Biochemist: A methionine sits on a helix at this site, between an isoleucine and a valine. What does a binder need to fit around it? The target is a bacterial metallo-beta-lactamase domain-containing protein.

Target sequence: MKVEHHCVGQVATNCYFMINEETKEALVIDPGDSAQMLAEKLNQKGWKPQAVLLTHGHFDHAMAAKELAEMFGIEIYAHEREKDTLEDPRKNVSIMVGNKDNYRADVYVKDGEVLELAGMEVKVLHTPGHTEGGCCYYLEKEKILFSGDTLFCQSVGRTDFPGGSMSKIVRSIKEKLMALPDEVKVYPGHMGMTTIGSERVRNPYL

The starting minibinder, 80 residues long: SLAGFMEDQRRQEAKAKELKAAGRYEEAYKLAKERAKKNPILQKLFDNFKKVYPELPLEEKAFFSALMVFAFGVRIYLQQ

Predicted complex (target, then binder):
Amino acid sequence: MKVEHHCVGQVATNCYFMINEETKEALVIDPGDSAQMLAEKLNQKGWKPQAVLLTHGHFDHAMAAKELAEMFGIEIYAHEREKDTLEDPRKNVSIMVGNKDNYRADVYVKDGEVLELAGMEVKVLHTPGHTEGGCCYYLEKEKILFSGDTLFCQSVGRTDFPGGSMSKIVRSIKEKLMALPDEVKVYPGHMGMTTIGSERVRNPYL
Amino acid sequence: SLAGFMEDQRRQEAKAKELKAAGRYEEAYKLAKERAKKNPILQKLFDNFKKVYPELPLEEKAFFSALMVFAFGVRIYLQQ
């Protein structure tokens, strides 16, 4: 199993490929920009994308999802509570950068659901606070968490966008993420990776 | 320094929040415009926002102008 990182877009969003090295199957997390470049990288490596997973519906995480999914004939996943954020240019904040975008997912998932994708088990953790339907994708066997804009290295997601709540984001992290093992690697939507153990002791918001 | 940057950003965000609450959308827009001059990436984002700004209702003008100030701080920080 391998994680590949691509920093995309004008606001430096982390797009991740979660790769099953045995099958060459891949999951694409938060393809926020550069669908053509991401597709070329996947094809060059012989990686076979099976799904797009969105941690939340802001433009910088979702903007390239439709084009990329169409190129590979795959579905886009998001938490059921994120539908309104995806579809509303004000909530997905695309209007802030001069766009009036409507995004969507093909499959809306629930808190605690375990997805069987690319030969991997992916657990959905609903973590509201940055957006109403923000979620994290947890791979227990691989000890990997894709945290989107919920948990960062020594920080948390901003809560002053539409649908944001500081009390909810702190509760989400404490109840859903701090219950995970210390060794779980956290791959956030922005900035560098961290671990659950490090954030439990050092994150100033917790 | 990073500490100096964060303190200035906190001050500008507080100003933007105050202008938003008061409905002073022109001042909020001007603040966002001046902040954008500090970074070419942020200037490009502001130039795109400028294209939709005239069409926004007055309350949304104030709201999204203030949000541009907050977003500029976050993007600068995240690029370090």

Structural biologist: That is the target's M96, which initially meets binder F49 from helix 3 and L67 and M68 from helix 4. All structures and binding effects here come from prediction, not laboratory measurement.

Biochemist: What happens when the binder takes L56A, F64I and F70H?

Structural biologist: That step is a large predicted loss. Loop residue L56 touches target I95, while on helix 4, F64 covers target R90 and I95, and F70 meets target D160. The variant cannot be placed reliably, perhaps because it sheds hydrophobic surface.

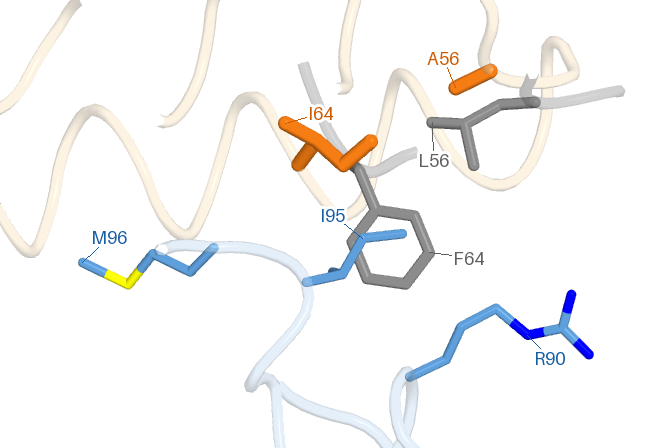
F64I and L56A beside target R90, I95 and M96, with old side chains gray, new ones orange and target residues blue. The close-ups each come from a single predicted structure, whose polar contacts are dashed; some don't hold up in repeat predictions, and the text doesn't count them.

Biochemist: And V52L, A71M and R75H?

Structural biologist: They are predicted to boost binding greatly, and this becomes the parent sequence. The binder shifts. On helix 3, L52 trades target G98 for N99 and a backbone hydrogen bond to K100. Where A71 only grazes target M96, M71 rests against M96, R158 and F161. H75 meets target V11, giving up arginine's contact with target H190 and salt bridge to D60.

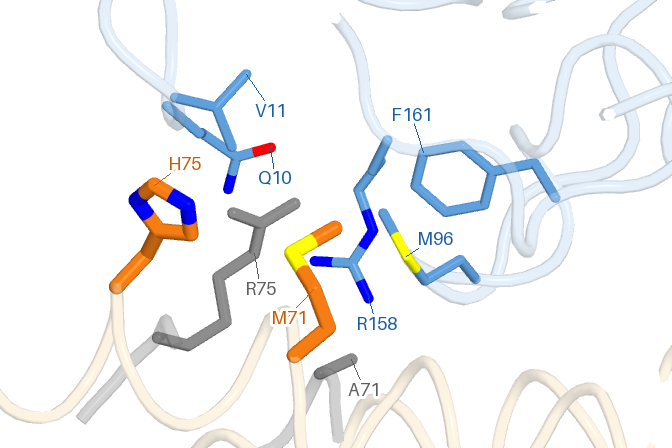
R75H and A71M near target V11, M96, R158 and F161, with the old binder overlaid on the new pose.

Biochemist: How about F64T, L67T and H75L?

Structural biologist: They are expected to hurt badly. T64 loses target R90 and P162, keeping I95 and adding M96, and T67 loses target F161. L75 still touches target V11. The short, polar threonines probably cover too little of this patch.

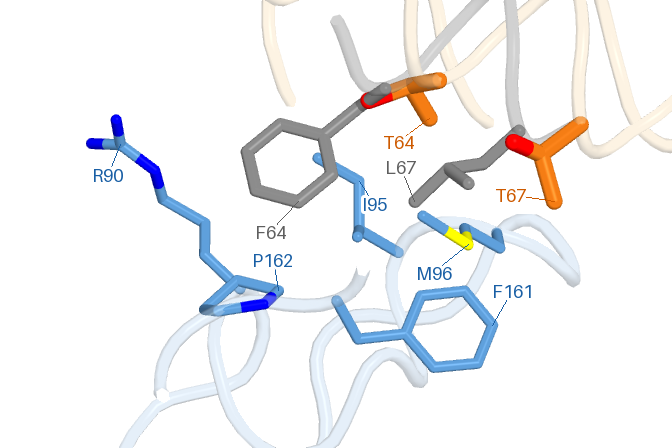
F64T and L67T with target R90, I95, M96, F161 and P162.

Biochemist: What do N48D, F64D and L67F do?

Structural biologist: By the model, that variant is far less likely to bind, and its position is uncertain. In the parent sequence, N48 lies against target G98, and L67 against target M96 and F161. Burying aspartate 64 beside target I95 could be costly.

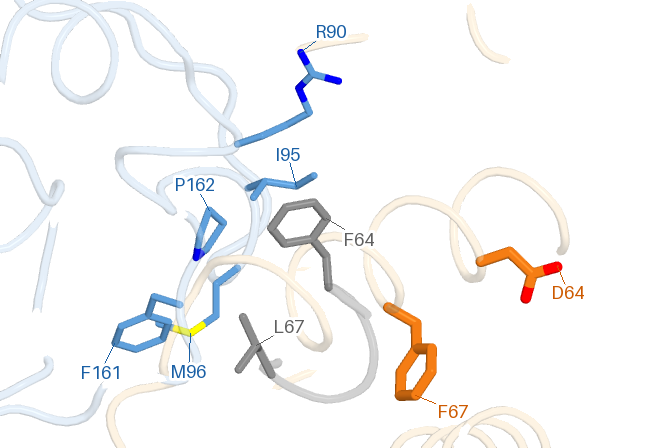
F64D and L67F overlaid on the earlier pose, near target R90, I95, M96 and F161.

Biochemist: And F64Y by itself?

Structural biologist: A predicted loss. Tyrosine keeps target R90 but exchanges I95 and P162 for M96. The binder moves, and its L52 loses the hydrogen bond to target K100. The added hydroxyl seems to fit poorly in this largely nonpolar spot.

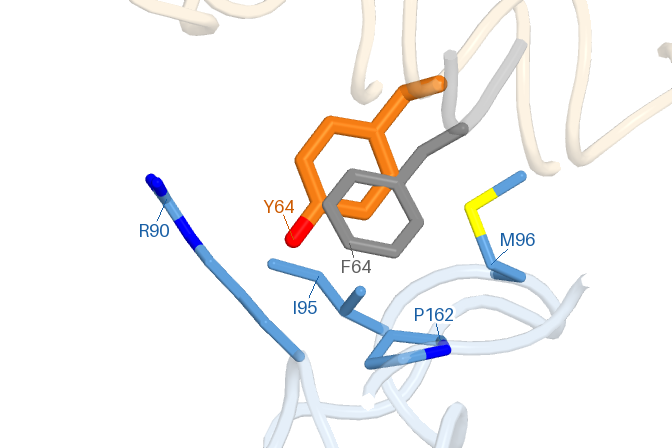
F64Y among target R90, I95, M96 and P162.

Biochemist: What about L45R, F63R and F64D?

Structural biologist: They are predicted to destabilize the complex severely, leaving no dependable arrangement. L45 only brushes target V97 and G98, but both phenylalanines lean on target P162. Charged side chains are presumably poor substitutes for rings against a proline.

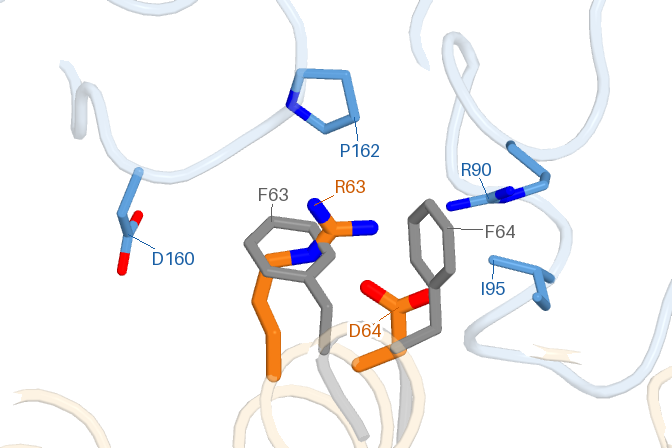
F64D and F63R near target R90, I95, D160 and P162.

Biochemist: How do E60K, F64L and H75S fare?

Structural biologist: The predicted loss is large, with no trustworthy placement. Binder E60 forms a salt bridge with target R90, which lysine would likely repel. The rings facing target I95 and V11 also go, so the blame may be shared.

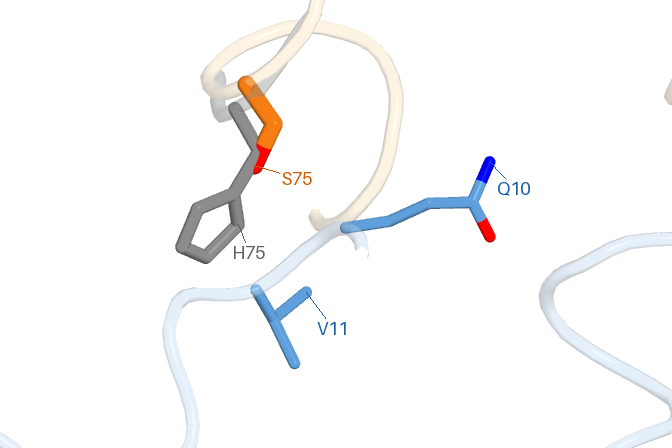
H75S overlaid on the earlier pose, beside target Q10 and V11.

Biochemist: And L52N, Y53H and L67W?

Structural biologist: Those are predicted to diminish binding sharply, and the new contacts are unclear. Binder L52 and loop residue Y53 hold the target's N99 and K100, with Y53 hydrogen bonding to the N99 backbone. That grip may weaken, while tryptophan may crowd target M96 and F161.

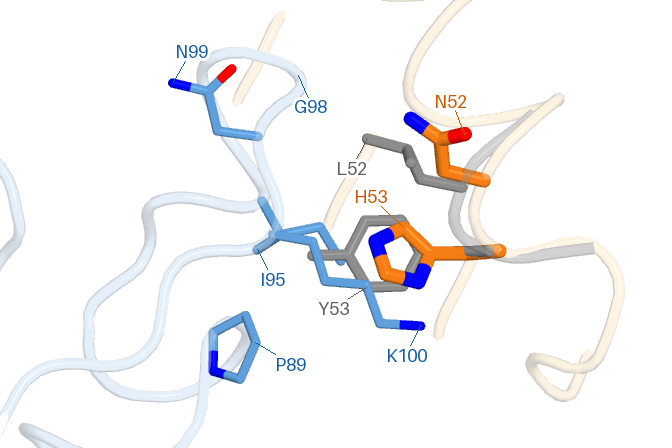
Y53H and L52N overlaid on the earlier pose, near target I95, G98, N99 and K100.

Biochemist: What comes of A14N, A28L and H75R?

Structural biologist: A large predicted loss. Positions 14 and 28, on helices 1 and 2, have no consistent target contact before or after. R75 keeps target V11, but binder L52 loses its hydrogen bond to target K100. This step cannot single out a cause.

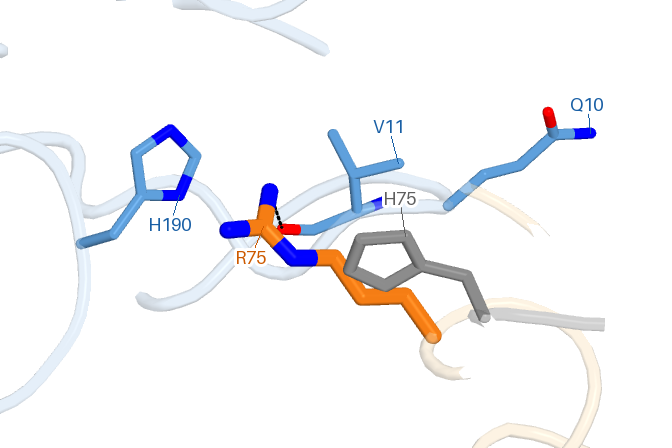
H75R near target Q10, V11 and H190.

Biochemist: What does A66H do?

Structural biologist: It is expected to help, and it joins the parent sequence. Neither alanine nor histidine at this helix 4 position steadily touches the target, so the contacts offer no explanation.

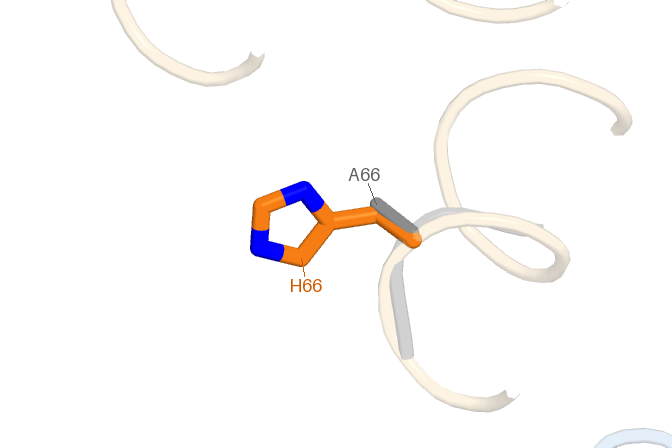
A66H, with no target residue near enough to draw.

Biochemist: And H75R alone?

Structural biologist: The binder is much less likely to bind, by the model. Both residues touch target V11, though binder F72 loses target M96. A compact, mostly neutral ring may suit that neighborhood better than a long, charged chain.

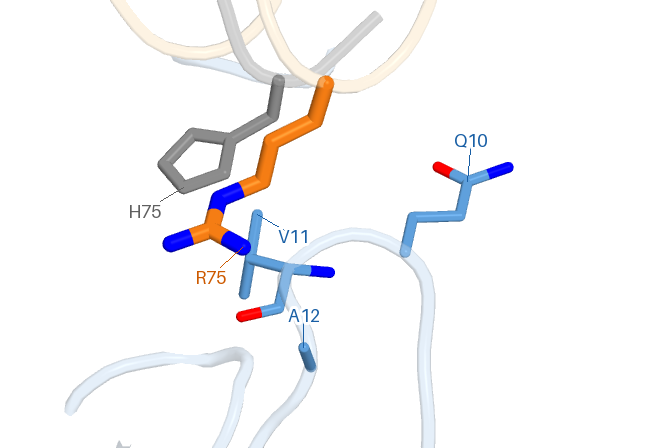
H75R beside target Q10, V11 and A12.

Biochemist: How about L52V alone?

Structural biologist: It is predicted to destabilize the complex greatly, and no convincing fit emerges. Leucine reaches target N99 and K100. Valine is shorter and branches next to the backbone, which may disturb the helix or its approach to that loop.

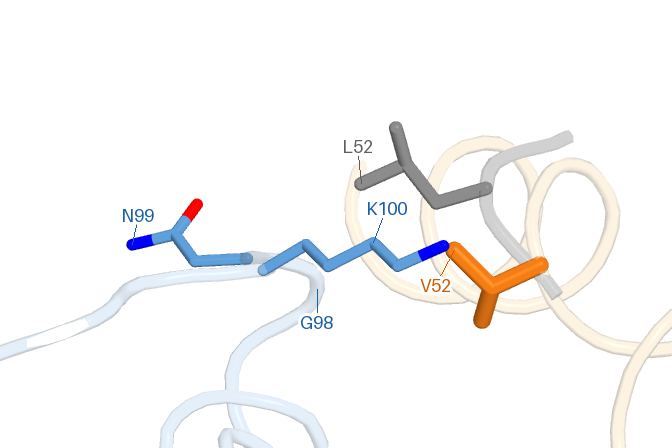
L52V overlaid on the earlier pose, beside target G98, N99 and K100.

Biochemist: What about A32L, F63Y and H75R?

Structural biologist: Together they are expected to hurt considerably. Position 32, on helix 2, has no steady target contact either way. Y63 keeps target P162 and adds a hydrogen bond to the D160 backbone. R75 stays on target V11 and, given its effect alone, is the likeliest cause.

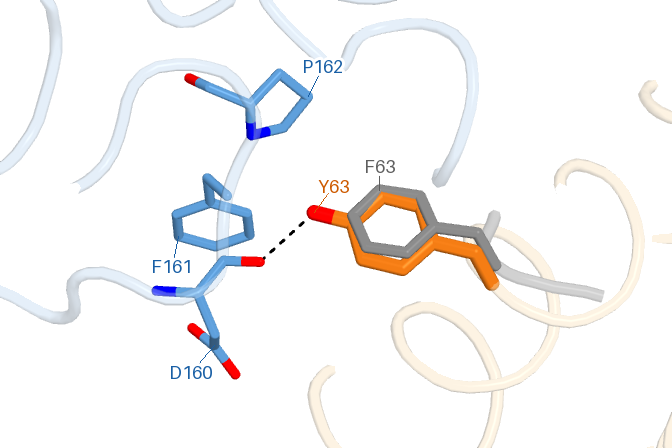
F63Y beside target D160, F161 and P162.

Biochemist: And L52V, F63Y and H75R?

Structural biologist: A predicted loss, though a milder one. V52 swaps target N99 for G98 and lacks the hydrogen bond to K100. Y63 again bonds to target D160, and R75 adds a salt bridge to target D60 and a hydrogen bond to H190. However, binder M68 and M71 both leave target M96, which may outweigh those polar additions.

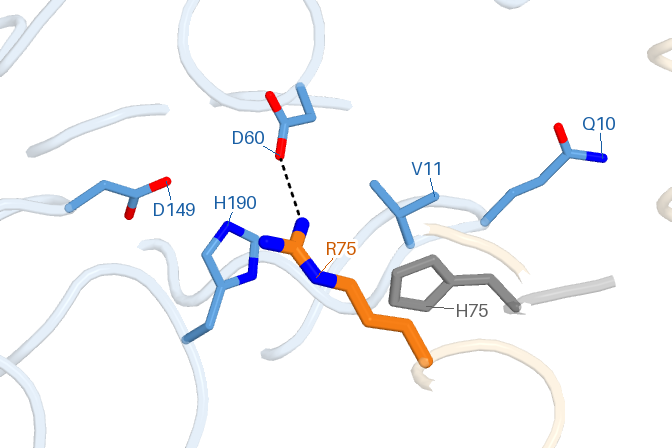
H75R with target V11, D60, D149 and H190.

Biochemist: How do N48D, L52V and H75R turn out?

Structural biologist: They are predicted to diminish binding substantially. V52 and R75 make the same contacts as in the previous step, while D48 only skims target V97 and G98, where asparagine rests on G98. Binder Q79 also loses a hydrogen bond to the target's Q10 backbone. Arginine's salt bridge apparently cannot compensate.

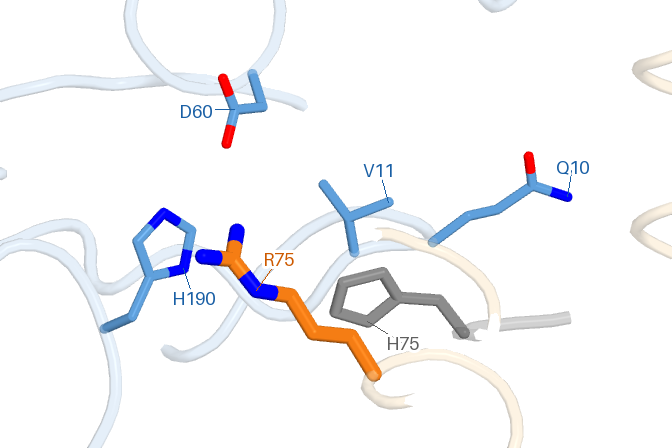
H75R near target Q10, V11, D60 and H190.

Biochemist: What about L52G, F63Y and M71A?

Structural biologist: That is a predicted gain, and all three enter the parent sequence. G52 leaves target N99 and K100 and hardly reaches G98. A71 keeps target R158 and F161 but releases M96, and Y63 bonds to the target's D160 backbone. The binder shifts, bringing its F49 onto target M96 and its E13 into a salt bridge with target R158, albeit near the like-charged D160. Smaller side chains may permit this repositioning, but no change is isolated.

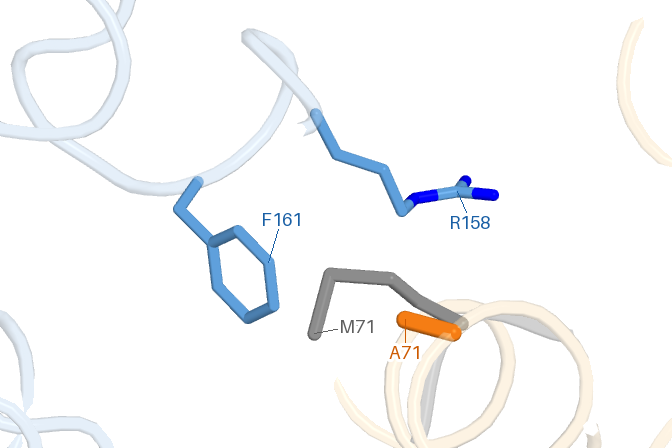
M71A beside target R158 and F161, with the old binder overlaid on the new pose.

Biochemist: Which design comes out best overall?

Structural biologist: That one, which is far more likely to bind than the start, by the model. Its net changes are V52G, F63Y, A66H and R75H.

Final sequence: SLAGFMEDQRRQEAKAKELKAAGRYEEAYKLAKERAKKNPILQKLFDNFKKGYPELPLEEKAYFSHLMVFAFGVHIYLQQ

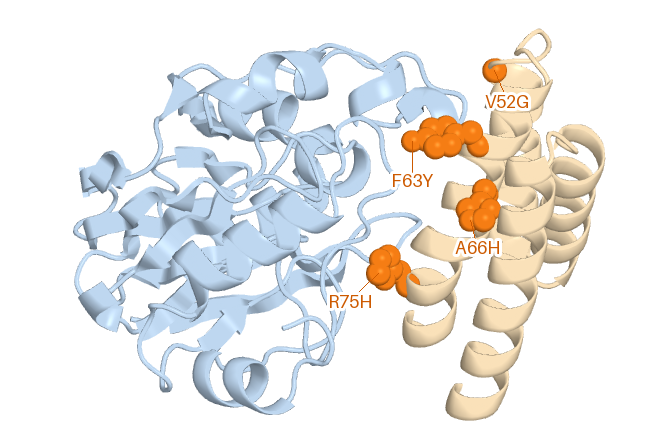
The final complex, with the target pale blue, the binder pale orange and side chains that differ from the start as orange spheres.

Biochemist: So what does this target want from a binder?

Structural biologist: The predictions favor a hydrophobic center, with binder F49, L56, F64, L67, M68 and F72 covering target I95, M96 and F161. Around it, tyrosines at 53 and 63 hydrogen bond to the target backbone, and glutamates at 13 and 60 pair with target R158 and R90. Single changes favor phenylalanine over tyrosine at 64, histidine over arginine at 75, and histidine over alanine at 66. Position 52 takes leucine, or glycine alongside Y63 and A71. The predictions argue against valine there and, from combined changes only, against small polar or charged residues in the center, or extra salt bridges at the expense of packing around target M96.